User: What chemical problem does this site on a viral hydroxyacid dehydrogenase pose for a nanobody?

Expert: It mixes aromatic side chains, charged and polar groups, and loops with exposed backbone. A binder has to cover the greasy parts while supplying partners for the polar groups it takes away from water. All structures and binding outcomes here are computed, not measured.

User: Here are the sequences, numbered sequentially rather than by an antibody scheme.

Target: MQFSVLKAKAVELDEFFLEMYVGGKRQFIQATVTPGKWEPQITDRHRTQLAEALGGKPHLVIYDRTNERIFAVQPRFVNSIQPLNSVF

Starting nanobody: QVQLVESGGGLVQAGGSLRLSCAASGSISSAKLAGWYRQAPGKQRELVAAINSGGSIYYADSVKGRFTLSRDNAKNTVYLQMNSLKPEDTAVYYCNVLLSRPYWGQGTQVTVSS

In silico complex, binder last:
Amino acid sequence: MQFSVLKAKAVELDEFFLEMYVGGKRQFIQATVTPGKWEPQITDRHRTQLAEALGGKPHLVIYDRTNERIFAVQPRFVNSIQPLNSVF
Amino acid sequence: QVQLVESGGGLVQAGGSLRLSCAASGSISSAKLAGWYRQAPGKQRELVAAINSGGSIYYADSVKGRFTLSRDNAKNTVYLQMNSLKPEDTAVYYCNVLLSRPYWGQGTQVTVSS
């Protein structure tokens, strides 16, 4: 998926499923671009550290609710981004 | 503020059945999502089944046709009926309910022996 498409959809939905392939297996993670006040906030330090770790590769920083972590999603691993009320 | 308590896990022989229950301490009628995840040793947590506010139900490919997710809003309870269990289904099963925020249970162990 292209970065611009992923980012635009993530901002539009705010809360979503990401369908990703991890080790050849399809996974859905429940995530948000705007963590609630009860969740860890995404800081500029997080963004800088993740960007450095990825060597400047395109990525979207999200809160991964499934694994309870701040995570950098690379668009190339995303098959789809879906609203939480989608038909499966 | 909301607590989720799982029950119904245990040891069962392959081919057997278990029914997991997730009782919520408050209303789940407005939940955006309700369902079950599982985590086996050394693996990432994976989505098993989830029902959304529109009533659509997702099942992981590995459990389709064997597991049935249901919700009883009057009892504030989410169920997972697990039939034709396989050793590969062995994991800790976690209830998840997304209201205004996500809530997670403590997990219930399911062990399927061959």
């Amino acid at each position: 998926m292209q970065f611009s498409v992923l980012k635009a959809k993530a901002v539009e939905l705010d809360e979503f499923f990401l369908e990703m392939y991890v080790g050849g297996k399809r996974q859905f993670i429940q995530a948000t671009v705007t963590p609630g006040k009860w969740e860890p906030q995404i800081t500029d330090r997080h963004r800088t550290q993740l960007a450095e770790a990825l060597g400047g590769k395109p990525h979207l920083v999200i809160y991964d609710r499934t694994n309870e972590r701040i995570f950098a999603v690379q668009p190339r691993f995303v098959n789809s981004i879906q609203p939480l009320n989608s038909v499966f | 503020q909301v607590q989720l308590v799982e029950s119904g896990g245990g040891l069962v022989q392959a081919g057997g059945s278990l029914r997991l229950s997730c009782a919520a301490s408050g209303s789940i009628s407005s939940a955006k999502l309700a369902g079950w995840y599982r985590q086996a040793p050394g693996k990432q947590r994976e989505l098993v089944a989830a029902i959304n506010s529109g009533g659509s139900i997702y099942y992981a490919d590995s459990v389709k046709g064997r597991f049935t997710l249901s919700r009883d809003n009057a009892k504030n309870t989410v169920y997972l009926q697990m039939n034709s269990l396989k050793p590969e289904d062995t994991a800790v099963y976690y209830c998840n309910v997304l209201l205004s925020r996500p809530y997670w249970g403590q997990g219930t162990q399911v062990t399927v022996s061959s």

Replacements are always in the binder, and each variant is compared with the incumbent, the best design so far. Is S56E beneficial, detrimental or neutral?

Expert: It is predicted to be detrimental. S56, in CDR2, hydrogen bonds to the backbone of target F88, whereas glutamate finds no lasting partner, perhaps because it reaches too far. A new salt bridge from binder E46 to target K25 does not compensate, and the starting design stays.

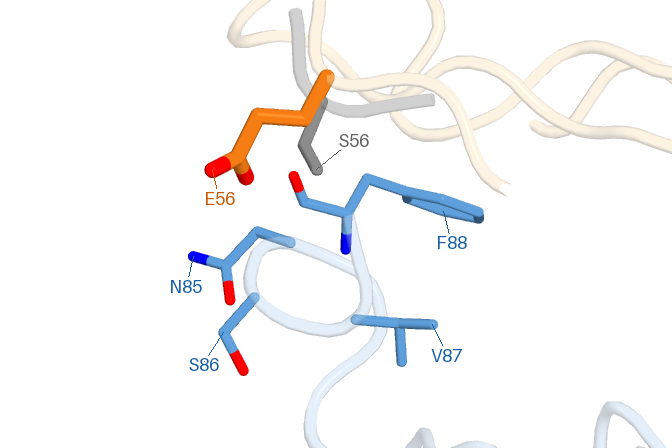
S56E near target residues N85 to F88, with the old side chain gray, the new one orange and the target's residues blue. Each close-up shows one of several predicted models, with close polar atoms joined by dashes; the discussion ignores those that don't recur across predictions.

User: How does I57T alter the interaction?

Expert: The predicted interaction is essentially unaltered. Either residue at this CDR2 position only grazes target F88, so the added polarity probably matters little. The bridge from binder E46 to target K25 appears again, but the incumbent stands.

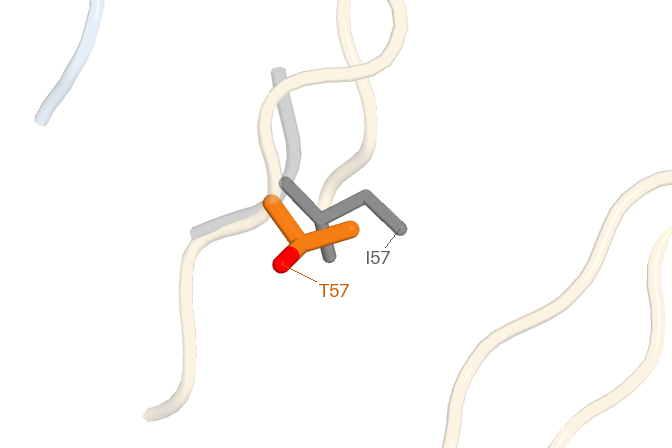
I57T, with no target residue close enough to be drawn.

User: Would R101L strengthen the grip?

Expert: No, it is predicted to weaken it greatly. R101, in CDR3, lies against target W38. The leucine variant cannot be placed reliably on the target, so there are no contacts to explain the loss. Arginine stays.

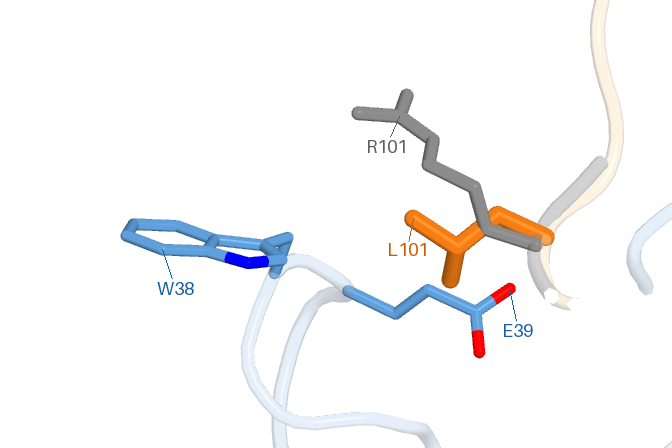
R101L beside target W38 and E39.

User: Which label fits N52L?

Expert: Detrimental, by prediction. N52, in CDR2, hydrogen bonds to the backbone of target L84, N85 and S86. Leucine is similar in size, but its side chain cannot make such bonds. That is a plausible cause, though the variant's modelled position is too uncertain to confirm it. Asparagine is retained.

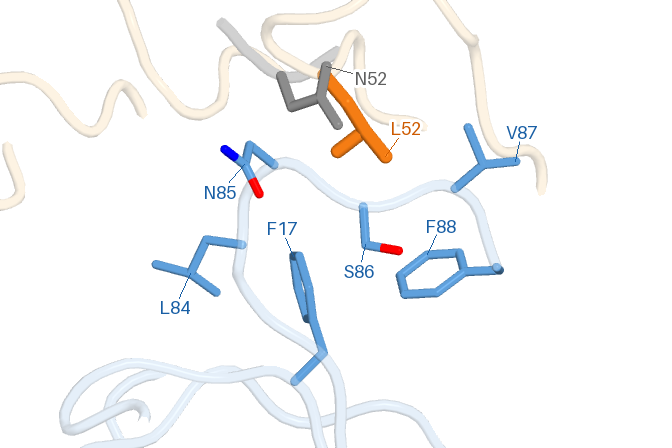
N52L among target F17 and residues L84 to F88.

User: What does N96H do to the interaction?

Expert: It greatly enhances the predicted interaction and becomes the incumbent. At the base of CDR3, both asparagine and histidine hydrogen bond to target Q30. Elsewhere, binder Q44 meets target N67, while target K25 gains a salt bridge with binder E46 and a like-charged neighbour in binder R38. That bridge has already appeared without benefit, so the contacts do not readily explain the size of the gain. The ring may fill the space better while preserving the hydrogen bond.

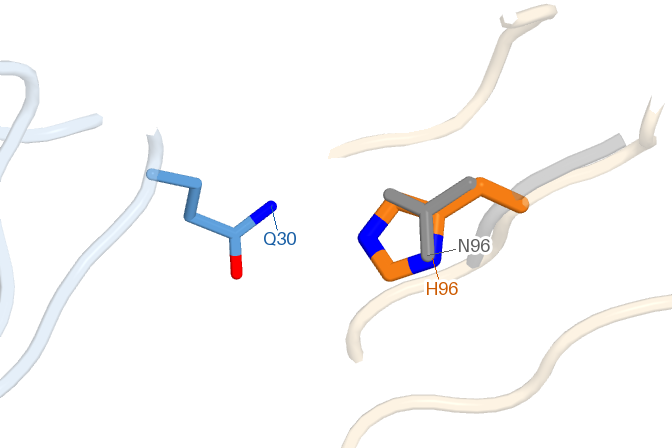
N96H beside target Q30.

User: Would S56W tighten binding?

Expert: No, the modelled grip is much weaker. Tryptophan rests against target V87 but gives up serine's bond to the F88 backbone. Binder N52 gains a bond to the target N85 backbone, and binder K43 replaces R38 near target K25. The ring may be too bulky to sit so close to this loop, and the incumbent keeps serine.

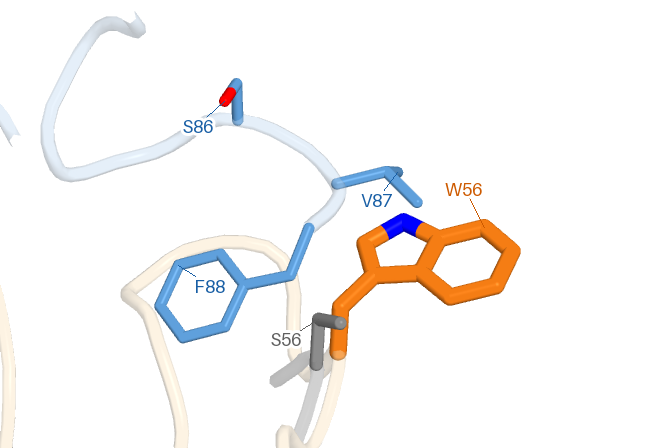
S56W beside target S86, V87 and F88.

User: How would you classify I57P?

Expert: As strongly detrimental in the prediction, so it is dropped. The light touch on target F88 disappears, as do binder S56's bond to the F88 backbone and binder Q44's contact with target N67. Since threonine is tolerated here, the likely cause is that proline, with its restricted backbone and missing amide hydrogen, distorts CDR2.

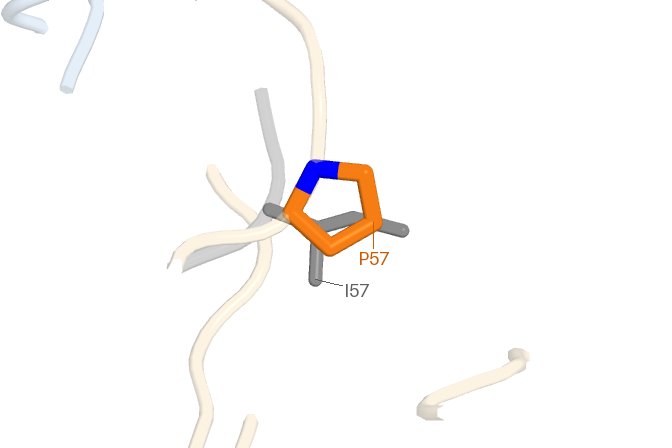
I57P, with no target residue near enough to be shown.

User: How does G54L affect the interaction?

Expert: The predicted interaction is enhanced. Glycine at this CDR2 position has no consistent contact, while leucine lies against target N85, and binder P102 also meets target E39. Leucine probably covers surface that glycine leaves open, since even a polar residue offers carbon atoms to rest on. The incumbent now carries N96H and G54L.

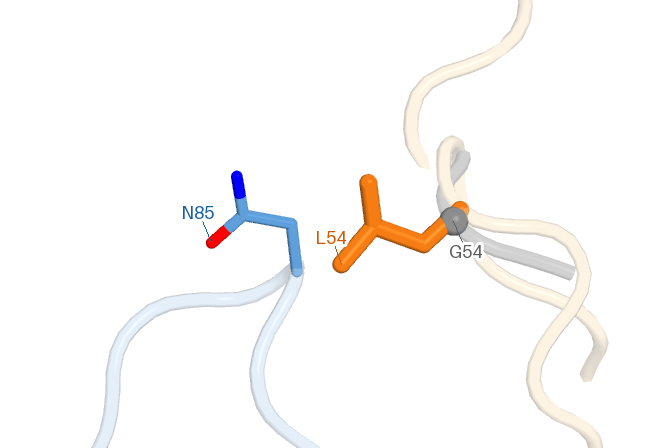
G54L beside target N85.

User: Would R101I improve the hold?

Expert: No, it is predicted to weaken it sharply and is not kept. Isoleucine still touches target W38, as arginine does. However, binder L33 loses target Q30 and L84, and binder N52 loses its bond to the L84 backbone. These distant losses suggest that the nanobody sits differently, though they do not show why.

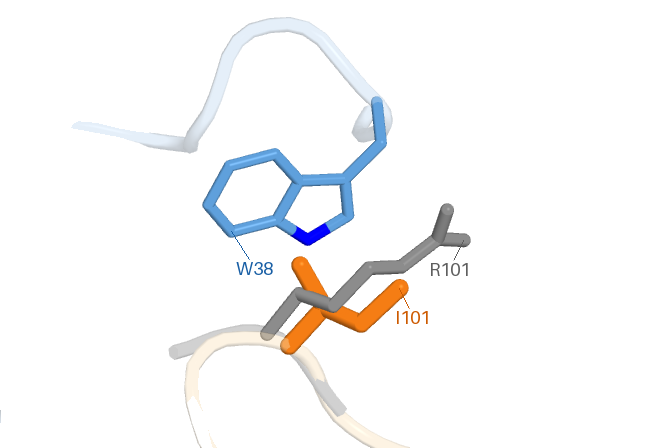
R101I beside target W38.

User: Is Y58R beneficial, detrimental or neutral?

Expert: It is computed to be beneficial and joins N96H and G54L in the incumbent. Arginine keeps this CDR2 tyrosine's contacts with target F28 and F88 and adds a hydrogen bond to Q82. Its long chain and flat, charged tip plausibly suit aromatic rings with a polar group nearby. Binder L54 and S56 also settle against target S86 and F88, respectively. The gain comes despite lost packing between binder R45, L47 and N52 and target T66, F17 and N85, in that order.

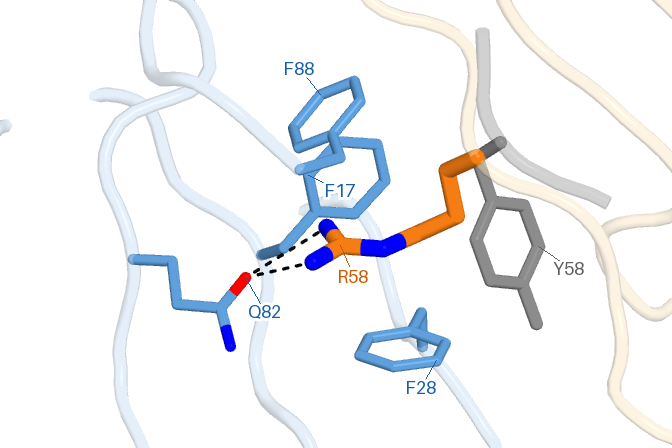
Y58R among target F17, F28, Q82 and F88.

User: How does R101F change the interaction?

Expert: It leaves the predicted interaction about the same. Phenylalanine keeps the contact with target W38 and adds E39, while binder K32 fits closer against target E15. The extra contact brings no evident advantage, so arginine remains.

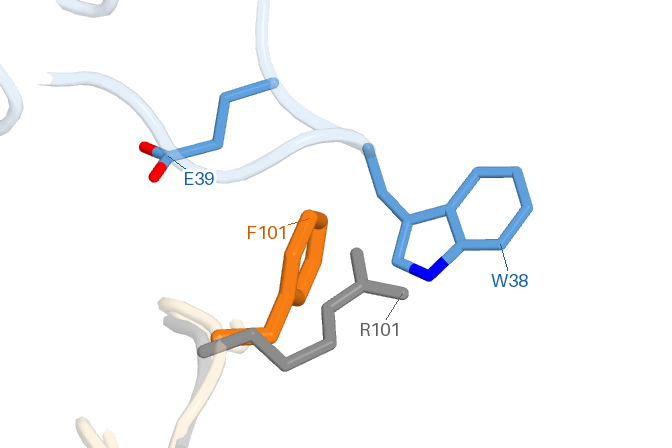
R101F next to target W38 and E39.

User: Would S56D strengthen binding?

Expert: No, predicted binding stays roughly where it is, and serine remains. Aspartate loses the bond to the target F88 backbone but lies against V87 and F88. That bond therefore seems dispensable in this incumbent. Compactness may explain why aspartate fares better than glutamate or tryptophan, although those are tested in different backgrounds.

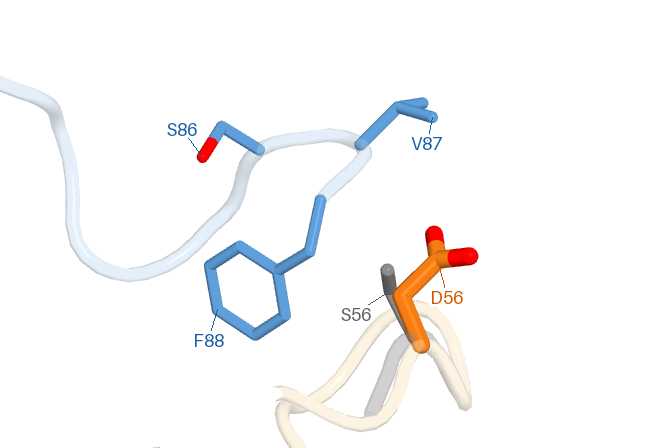
S56D next to target S86, V87 and F88.

User: What label does R101G get?

Expert: Neutral, as modelled, and it is not adopted. Removing the side chain removes the contact with target W38, which suggests that this contact contributes little in the incumbent.

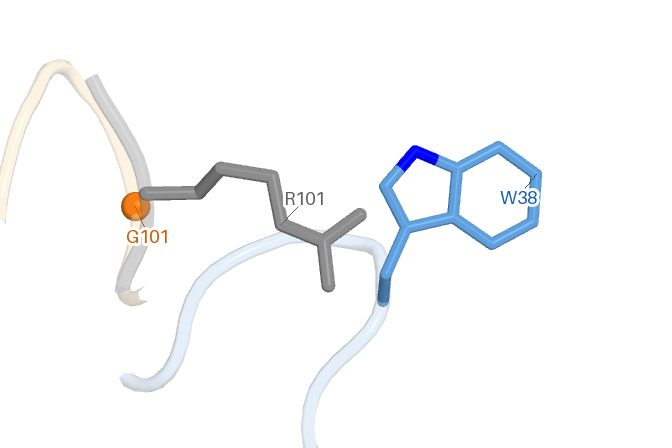
R101G near target W38.

User: What is the effect of L54I on the interaction?

Expert: The computed interaction hardly changes. Isoleucine covers target N85 and S86, as leucine does, and also reaches V87. Either branched hydrocarbon seems adequate, and leucine stays.

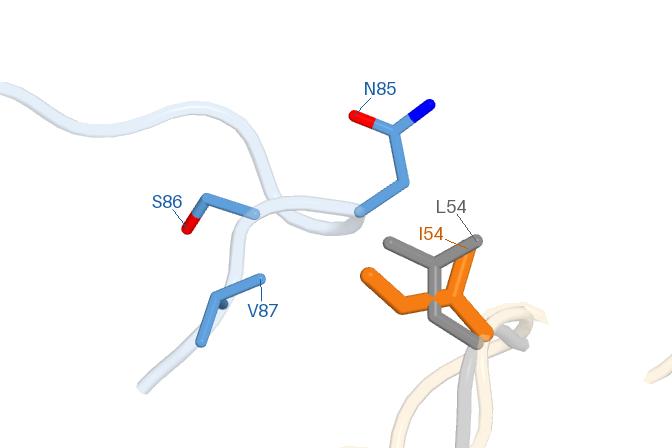
L54I beside target N85, S86 and V87.

User: Would R101A give a firmer grip?

Expert: No, the expected grip is about the same, so the incumbent holds. Alanine is apparently too short to maintain contact with target W38 and, like glycine, pays no clear price.

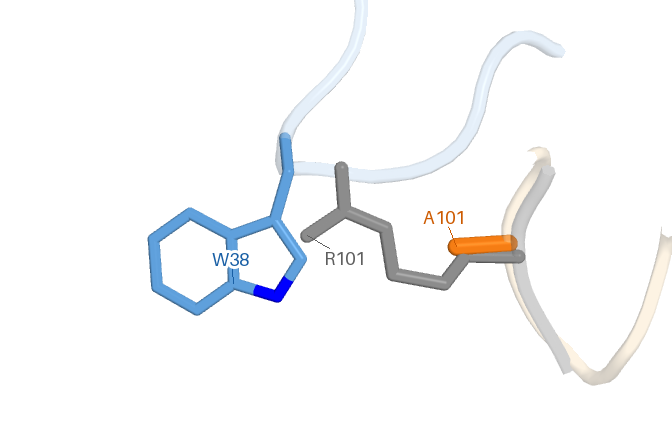
R101A near target W38.

User: Which category does S100T fall into?

Expert: Neutral, by prediction. S100, in CDR3, has no persistent target contact, and threonine merely brushes target W38. An added methyl group probably buries too little to matter, and serine is kept.

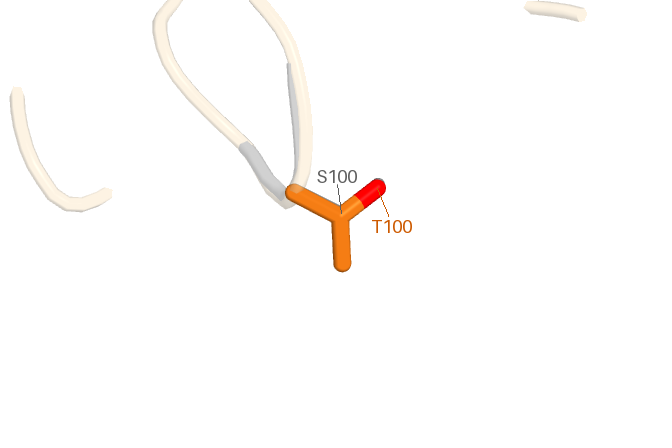
S100T, with no target residue within drawing range.

User: How does R101S affect the interaction?

Expert: The modelled interaction is much the same. Serine only skims target W38 where arginine lies against it, again suggesting that this incumbent needs neither length nor charge here. The replacement is not carried forward.

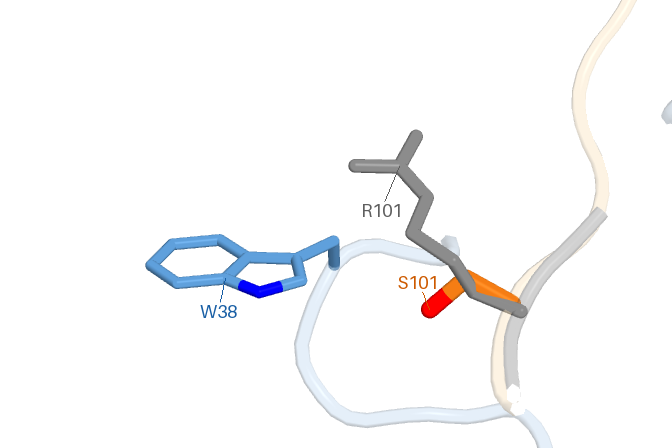
R101S near target W38.

User: Would R101L strengthen the grip of the current incumbent?

Expert: No, predicted binding stays about level, and arginine remains. Leucine retains target W38 and adds G36. The same replacement is very damaging in the starting design, so the improved interface may hold the nanobody in place well enough to tolerate it. Prediction variability could also contribute.

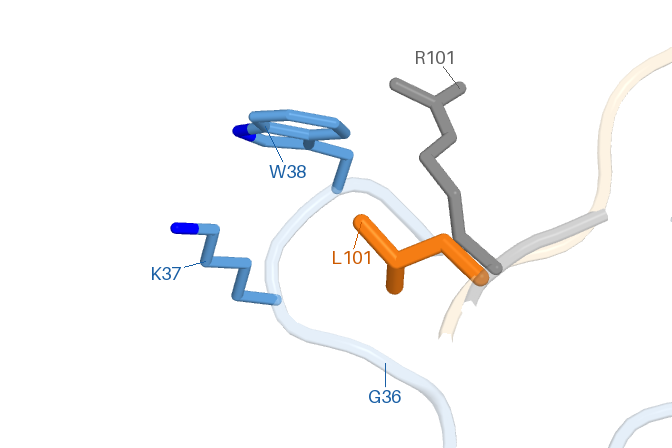
R101L beside target G36, K37 and W38.

User: Is S100D beneficial, detrimental or neutral?

Expert: It is predicted to be neutral and is not adopted. Neither serine nor aspartate engages the target consistently, so the new charge probably stays in water.

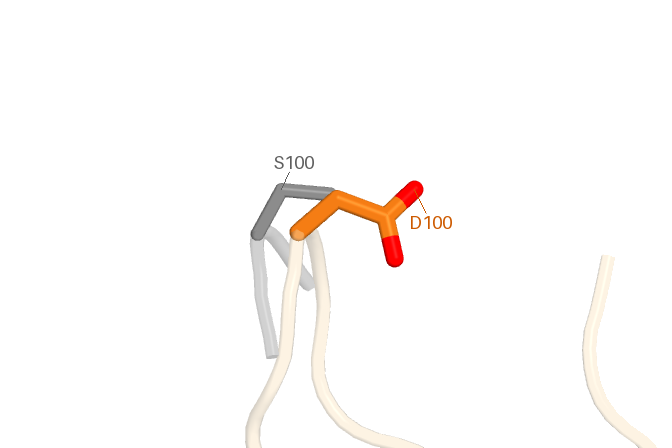
S100D, with no target residue close enough to appear.

User: Which design is best overall?

Expert: The one carrying G54L, Y58R and N96H. It is predicted to bind far better than the start, with a confidently modelled interface.

Final nanobody: QVQLVESGGGLVQAGGSLRLSCAASGSISSAKLAGWYRQAPGKQRELVAAINSLGSIRYADSVKGRFTLSRDNAKNTVYLQMNSLKPEDTAVYYCHVLLSRPYWGQGTQVTVSS

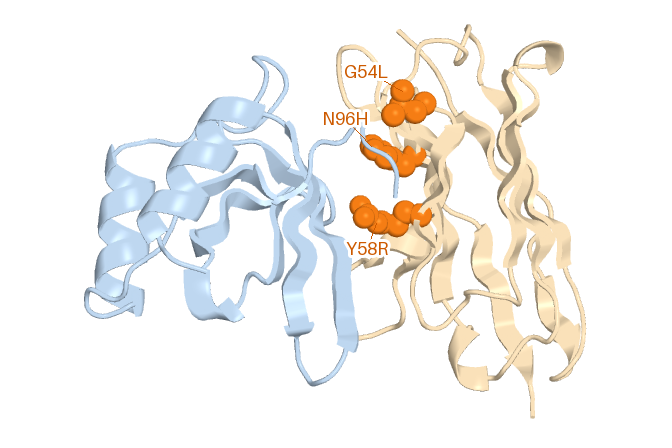
The whole final complex, with the target pale blue, the binder pale orange and the side chains that differ from the start as orange spheres.

User: What does this target want from a binder?

Expert: The predictions favor histidine at binder position 96, bonded to target Q30, and a CDR2 fitted to the target loop from L84 to F88. That means asparagine at 52 to bond with the backbone, leucine or isoleucine at 54 to cover N85 and S86, and a compact residue at 56. Arginine at 58 lies against target F28 and F88 while bonding to Q82.

Other modelled contacts are untested by replacement. Binder K32, R45 and D61 form salt bridges with target E15, E68 and R26, respectively. Binder L33 covers target F17, Q30 and L84, and binder Y37 bonds to target Q30.

The predictions argue against leucine at 52, glutamate or tryptophan at 56, and proline at 57. Positions 100 and 101 offer no gain among the residues tried, and arginine is the cautious choice at 101, since leucine and isoleucine each bring a large predicted loss there before Y58R is present.